The target was citrate lyase acyl carrier protein from Streptomyces, possibly a single domain of it.

Target sequence: MTDSTTAHAVTVGTRQSGDVLVVLRPHPRLVLRVHSPVADLVGDRLRTLGLEALRAAGITAAGVEIHDNAASEWIVRARLRTAVRRWHAATAGEAQATTAPAREEKP

The starting design was a minibinder of 71 residues: SFSEAEERLLEILKKAARKRGIKNATEEYLKKALESYKKNEPGMSVSKLLKMIEDDDDDEIAVEFIKHFAQ

Modelled complex:
């Protein structure tokens, strides 16, 4: 990934049961989408957690996708914190010199 | 007595707490957090949690675990 180029994504977590996959991408505004097999129960809450994490990190423009697979809220918070930290590091031009962030996804 | 997975989890939690400046992350404190986790998350085994924490090199899962379960 390059710092000043377009279309890099920060991806954290997995789609496995009990986990959540969080993707941050460049976007001119703050937009957030939530996907969950139980979105009717947790979708609004996941959206709130995502917006809260981005606001706390001072991120006002990003595309955020949250792919939940029955993760507990504290896990969602943890994955969001990693995502925003890596997003900040990438946009500040620090340290993401060659490979993508620690992404451990399985099909 | 604690299983091997639980002992390894406690070790990781102690290291993460020190890196993040979480005071009072004594062994007794973290053991209480583990007991709270087992009561409140019966559907997720300690072994699965351990794998998630080991795969998280930013230690955020460990930190959130401590914050959430060690009230």
């Amino acid at each position: 990934m390059t710092d000043s180029t377009t279309a890099h994504a920060v991806t954290v977590g997995t789609r496995q049961s009990g986990d959540v996959l969080v993707v941050l991408r460049p976007h001119p505004r703050l937009v957030l989408r939530v996907h969950s097999p139980v979105a009717d129960l947790v979708g609004d809450r996941l959206r709130t957690l995502g917006l809260e994490a981005l606001r706390a990190a001072g991120i006002t423009a990003a595309g955020v996708e949250i792919h939940d697979n029955a993760a507990s809220e504290w896990i969602v918070r943890a994955r969001l914190r990693t995502a925003v930290r890596r997003w900040h590091a990438a946009t500040a031009g620090e340290a993401q010199a060659t490979t993508a962030p620690a992404r451990e996804e399985k099909p | 007595s604690f299983s091997e997975a639980e002992e390894r989890l406690l070790e990781i939690l102690k290291k993460a707490a020190r890196k993040r400046g979480i005071k009072n992350a004594t062994e007794e404190y973290l053991k209480k957090a583990l007991e709270s986790y087992k009561k409140n998350e019966p559907g997720m085994s300690v072994s699965k949690l351990l794998k998630m924490i080991e795969d998280d090199d930013d230690d955020e899962i460990a930190v959130e675990f401590i914050k959430h379960f060690a009230q």

The site centred on a target helix that presented hydrophobic W74, I75 and A78, polar T82, and the positively charged R77, R79, R81, R85 and R86. Beside it lay the target's S72 and a stretch of strand and loop that included T14, S17, G18 and D19. The binder met this surface mainly with helices 3 and 4 and nearby loops. All structures and binding changes described here were predictions of a computational model, not experimental observations.

The first candidate carried H68F in helix 4, where the histidine rested against target W74. It was predicted to bind more weakly than the starting design, which remained the current lead. The phenylalanine still met W74, while binder M52 lost contact with target D19. The histidine's polarity may have mattered, but the contacts gave no clear explanation.

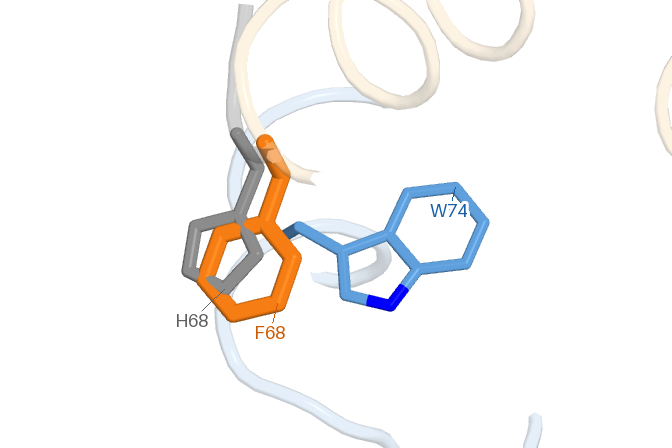
H68F beside target W74, with the old side chain in gray, the new one in orange and the target in blue. These views use one predicted model apiece and draw its polar contacts as dashes; only those that persist from model to model count as bonds in the text.

M52L replaced a helix 3 methionine that lay against target D19 and I75. This candidate was predicted to bind more tightly and became the current lead. The leucine kept the D19 contact, left I75 and made a backbone hydrogen bond to target R79. A shorter, less flexible side chain may have let the helix settle more favorably.

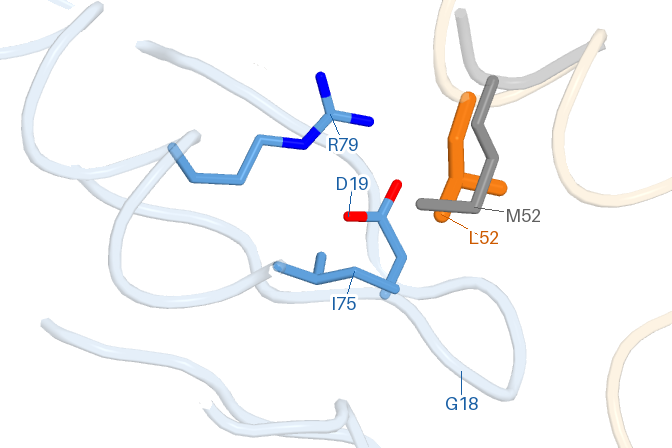
M52L with target G18, D19, I75 and R79.

Next came L52Y, D58Q and E60Y. The leucine contacted target D19 and R79, and the loop aspartate grazed target T82, R85 and R86. The helix 4 glutamate lay along target A78, R81 and T82 and formed a salt bridge with R85. Predicted binding was much weaker. Binder Y52 reached target Q16 through D19 without the R79 bond, Q58 hydrogen-bonded to target R85, and Y60 kept its neighbors but lost the salt bridge. Removing acids near arginines probably hurt, though the bulk at 52 could also have contributed.

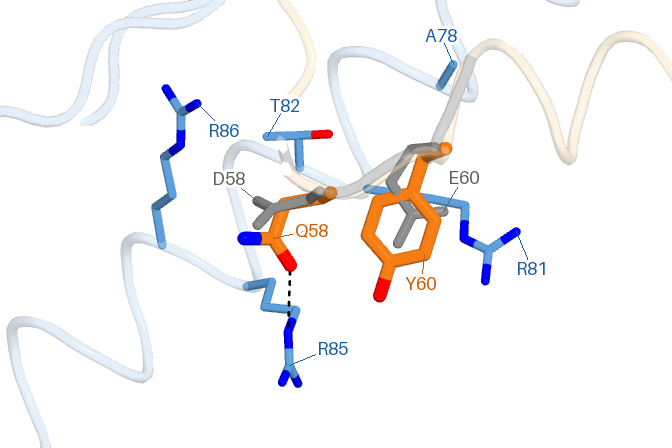
E60Y and D58Q with target A78, R81, T82, R85 and R86.

D55S, E64L and H68W were tried together. The helix 3 aspartate sat near the like charge of target D19, the helix 4 glutamate touched target A78 and paired with R81, and the histidine met target W74. The candidate was far less likely to bind, by the model. It could not be placed reliably on the target, so no contacts were available to explain the loss.

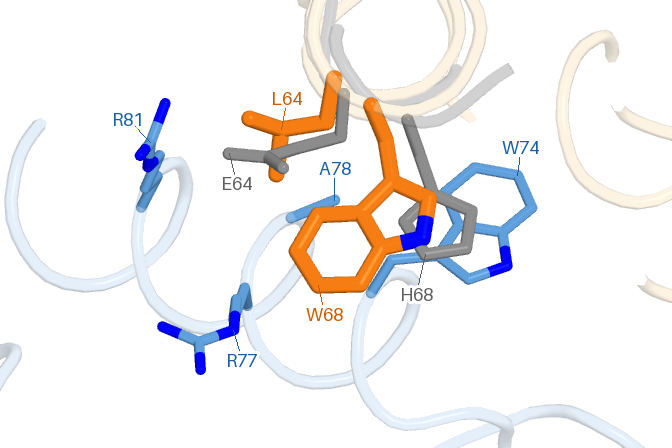
E64L and H68W with target W74, R77, A78 and R81.

K48N changed a helix 3 lysine that hydrogen-bonded to the backbone of target S17. The substitution was predicted to be harmless but offered no gain, and it was not kept. The asparagine had no lasting target contact, suggesting that the S17 bond was dispensable or offset by new hydrogen bonds elsewhere.

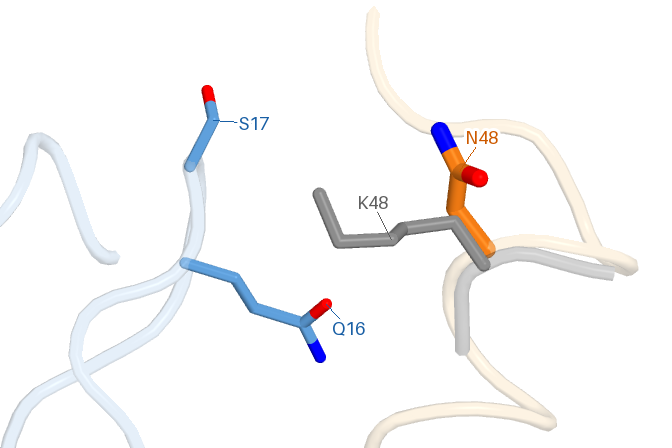
K48N with target Q16 and S17.

Another candidate combined K48N, L52N and I61R. The lysine reached target S17, the leucine met target D19 and R79, and the helix 4 isoleucine sat against target W74 and A78. By the model, binding was much less likely, and no dependable complex emerged. Since K48N alone had been tolerated, the likelier cause was putting polar or charged groups in place of one or both hydrophobic side chains.

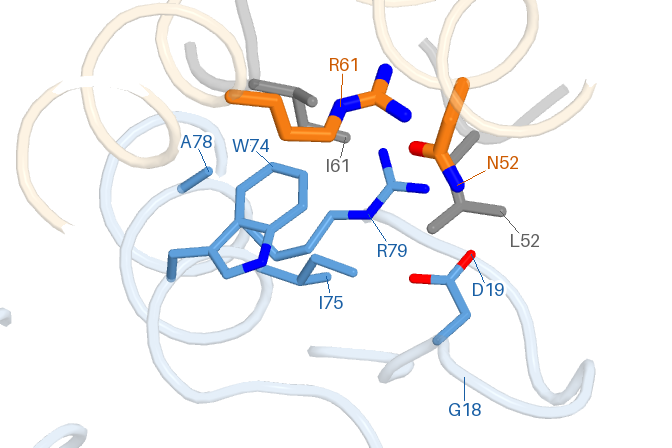
I61R and L52N with target G18, D19, W74, I75, A78 and R79.

R18K, D55S and D57G altered a helix 1 arginine with no regular target partner, the aspartate near target D19, and a loop aspartate paired with target R86. Predicted binding was about unchanged, and the current lead stayed. Binder S55 hydrogen-bonded to target R79, G57 only brushed target R86, and binder D56 gained a salt bridge to R79. The new polar contacts may have compensated for the lost ion pair.

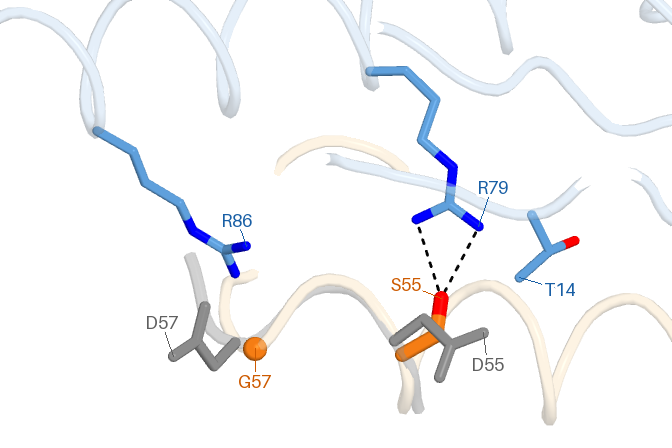
D55S and D57G with target T14, R79 and R86.

N24E, D55E and I61L followed. The loop asparagine had no stable target contact, the aspartate lay near target D19, and the isoleucine touched target W74 and A78. This candidate was predicted to bind more weakly. The new glutamates made little or no contact, and the leucine met target I75, A78 and R79 but not W74. Binder Y37 and E41 also lost W74, so the altered branching at 61 may have disturbed the fit around that ring.

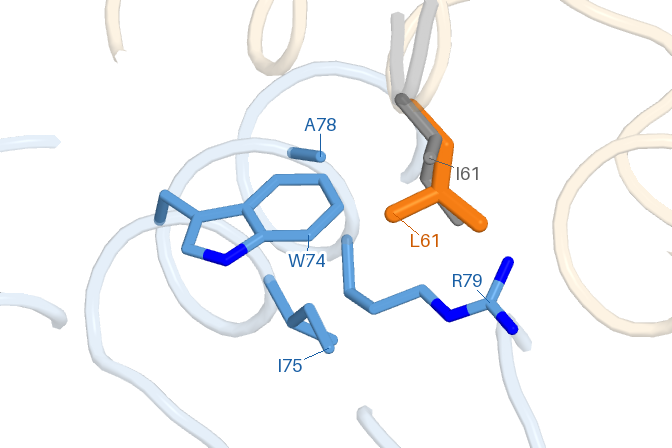
I61L with target W74, I75, A78 and R79.

L49Y replaced a helix 3 leucine that pressed against target W74. It was predicted to be very harmful. The tyrosine still touched W74 and the other contacts were unchanged, so they did not explain the result. Possibly the space suited a leucine but not a larger ring bearing a hydroxyl.

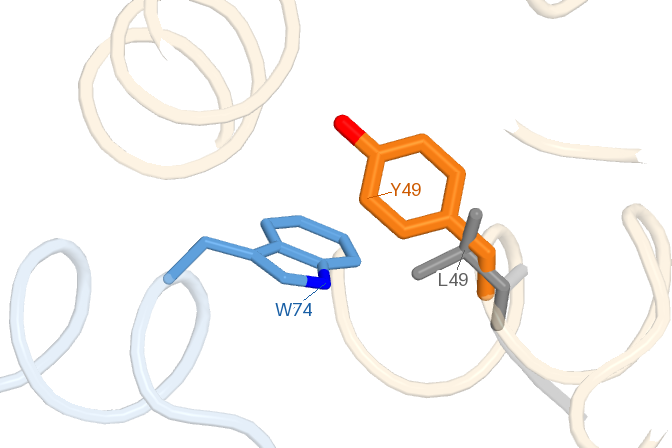
L49Y with target W74.

E41N, L52Y and D57L were made together. The loop glutamate hydrogen-bonded to target S72 and W74, the leucine contacted target D19 and R79, and the aspartate paired with target R86. The model rated this candidate far less likely to bind and gave it no trustworthy placement. Both candidates containing L52Y had now fared badly, which cast suspicion on the tyrosine without isolating it.

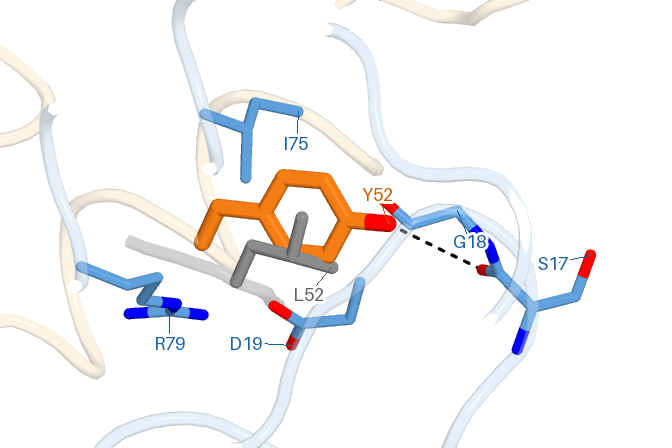
L52Y with target S17, G18, D19, I75 and R79.

Y37M, D55E and F69I changed two aromatic residues, in helices 2 and 4, that leaned on target W74, along with the aspartate near target D19. Predicted binding was far weaker. Neither M37 nor I69 of the binder held a target contact, and E55 formed a salt bridge with target R79 while remaining close to D19. The loss of aromatic cover around W74 probably outweighed the new ion pair.

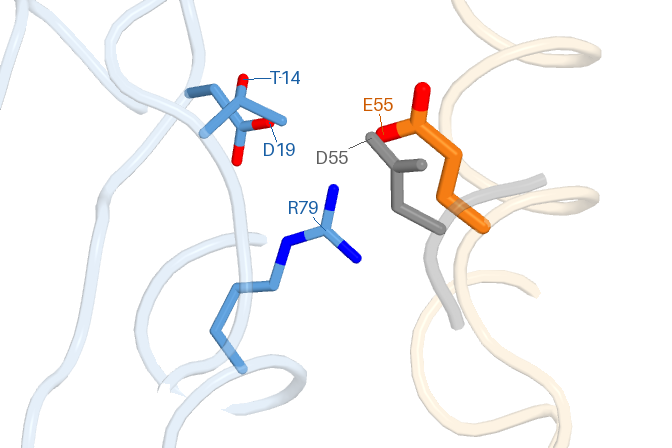
D55E with target T14, D19 and R79.

M44H replaced a loop methionine that lay across target G18 and I75. The candidate was predicted to bind more weakly. The histidine found no consistent partner, binder Y37 lost target W74, and binder L52 lost its bond to target R79. The flexible, nonpolar methionine seemed to fill this patch and help seat the rest of the interface.

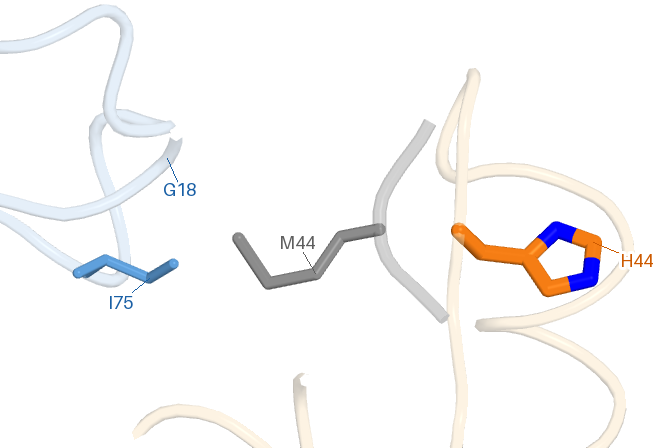
M44H with target G18 and I75.

Next were E41K, D56G and F65P. The glutamate bonded to target S72 and W74, the helix 3 aspartate bonded to target T82, and the helix 4 phenylalanine rested on W74. Binding was much less likely, by the model, and the binder's position was uncertain. Proline and glycine tend to destabilize helices, and lysine cannot accept hydrogen bonds as glutamate does, so any of the three could have been responsible.

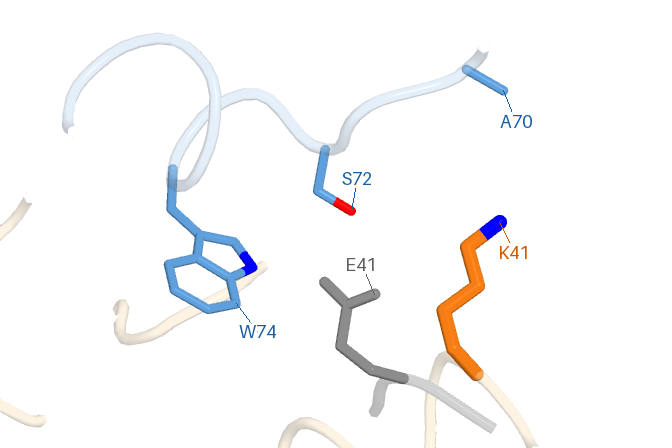
E41K, laid onto the earlier design's pose, with target A70, S72 and W74.

M44R, E64S and H68S replaced the methionine on target G18 and I75, the glutamate at target A78 and R81, and the histidine on target W74. The set was predicted to be harmful. The arginine hydrogen-bonded to target S72 and the A70 backbone, and both serines touched W74, with binder S64 also bonding to its backbone. These gains apparently did not repay the lost methionine packing and polar links to target R79, R81, T82 and R86.

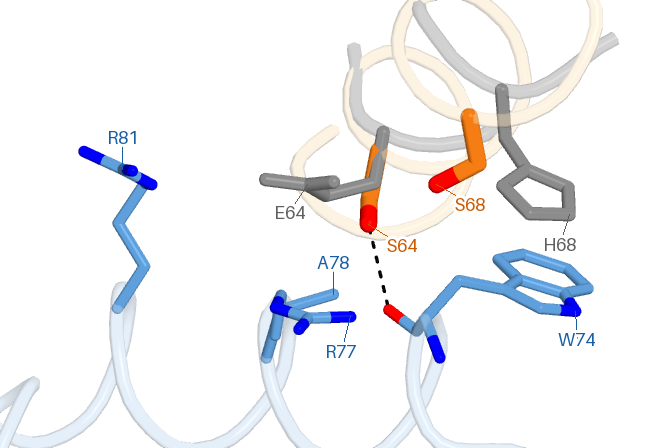
E64S and H68S with target W74, R77, A78 and R81.

D55A, D56T and E64Q replaced the aspartate near target D19, the aspartate bonded to target T82, and the glutamate at target A78 and R81. Predicted binding was stronger, and this candidate, which retained M52L, became the current lead. The alanine skimmed target T14, the threonine hydrogen-bonded to target R79 and made a backbone bond to R86, and the glutamine lay against target R77 and A78. Binder D58 took over the bond to T82. Relief of repulsion from D19 and the new hydrogen bonds may have outweighed the salt bridges lost at binder positions 57 and 64, though no single substitution could be credited.

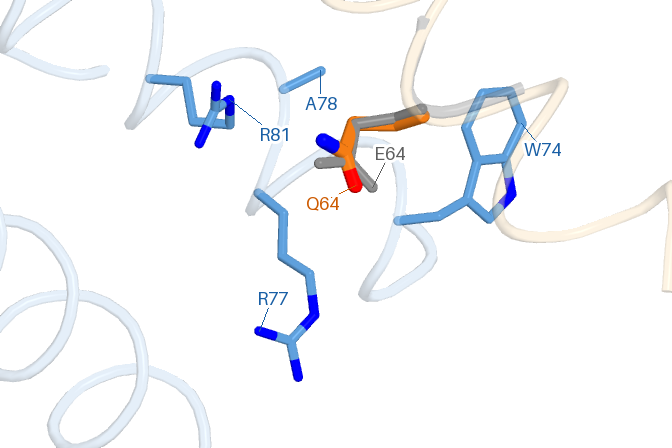
E64Q with target W74, R77, A78 and R81.

On that lead came L49V, D58E and H68K. The leucine and histidine both touched target W74, while the aspartate bonded to target T82 and paired with R85. The candidate was predicted to bind much more weakly. The glutamate paired with target R86 instead and lost the T82 hydrogen bond. The valine and lysine still reached W74, but binder Y37 and E41 no longer did, suggesting a looser enclosure of the ring.

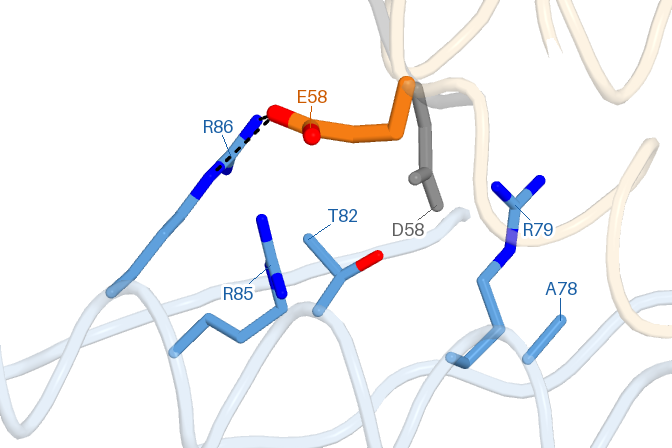
D58E with target A78, R79, T82, R85 and R86.

E41D, D58W and E60F changed the glutamate bonded to target S72 and W74, the aspartate at target T82 and R85, and the glutamate paired with target R81 and R85. Together they were predicted to be very harmful. The shorter binder D41 lost its hydrogen bonds, the tryptophan met the target's tail at E105 through P107, and the phenylalanine lay against R81 and R85. Aromatic contact was probably a poor replacement for the salt bridges, and the lost reach at 41 may have added to the cost.

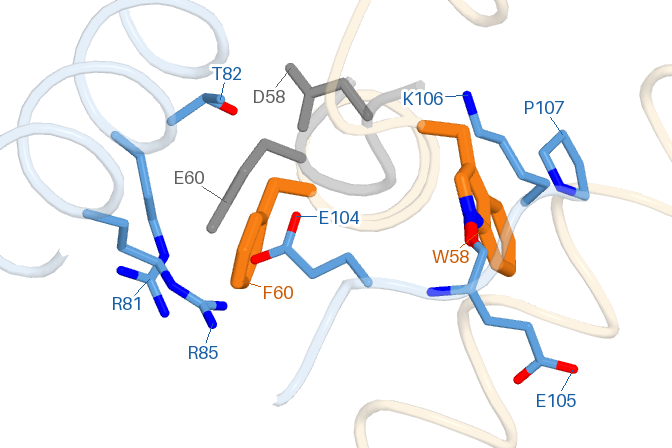
E60F and D58W with target R81, T82, R85 and E104 through P107.

M44T, I61L and F65M altered the methionine on target G18 and I75, the isoleucine against target W74, A78 and R79, and the phenylalanine on W74. Predicted binding was weaker. The threonine made no persistent contact, whereas the leucine kept its predecessor's partners and added I75, and the new methionine still met W74. The vacated patch at binder position 44 was a plausible cause, in keeping with M44H.

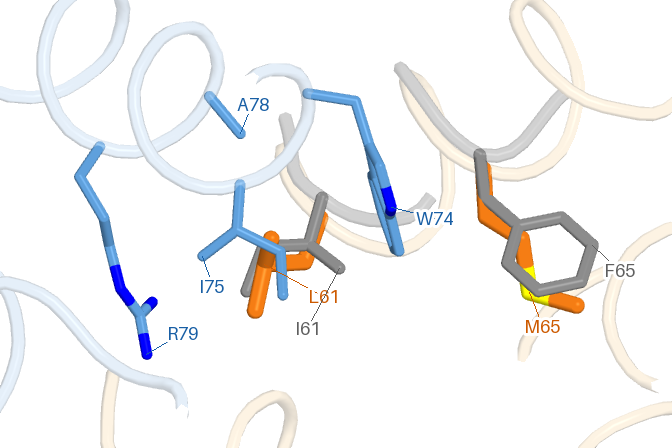
I61L and F65M with target W74, I75, A78 and R79.

The best design overall carried M52L, D55A, D56T and E64Q. It was predicted to bind much more tightly than the starting design, and its interface was modelled with confidence.

Final sequence: SFSEAEERLLEILKKAARKRGIKNATEEYLKKALESYKKNEPGMSVSKLLKLIEATDDDEIAVQFIKHFAQ

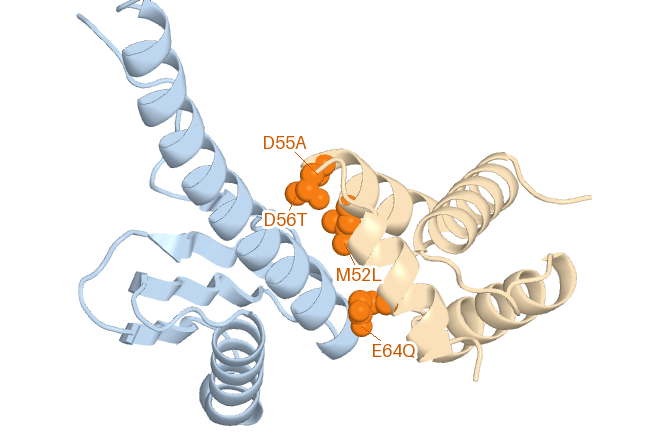
The whole final complex, with the target in pale blue, the binder in pale orange and the side chains that differ from the start as orange spheres.

The predictions favored a binder that closely surrounded target W74, using rings at Y37, F65, H68 and F69, aliphatic side chains at L49 and I61, and a glutamate at 41 long enough to hydrogen-bond to target S72 and W74. Next to this cluster they favored methionine at 44, over target G18 and I75, and leucine at 52. Single substitutions supported the preferences at 44, 49, 52 and 68, while the others were inferred from combinations.

Along the target's arginines, the predictions favored acids at binder positions 58 and 60, facing target R85 and R81. Negative charge was not needed everywhere: the best design had a small neutral residue at 55 near target D19, and neutral polar residues at 56 and 64. The contacts of binder K48 and D57 appeared replaceable. The changes to avoid, by the model, were tyrosine at 49, phenylalanine at 68 and polar replacements at 44. With less certainty, so were tyrosine or asparagine at 52, leucine or arginine at 61, aromatic residues at 58 and 60, proline in helix 4, and removal of the rings around target W74.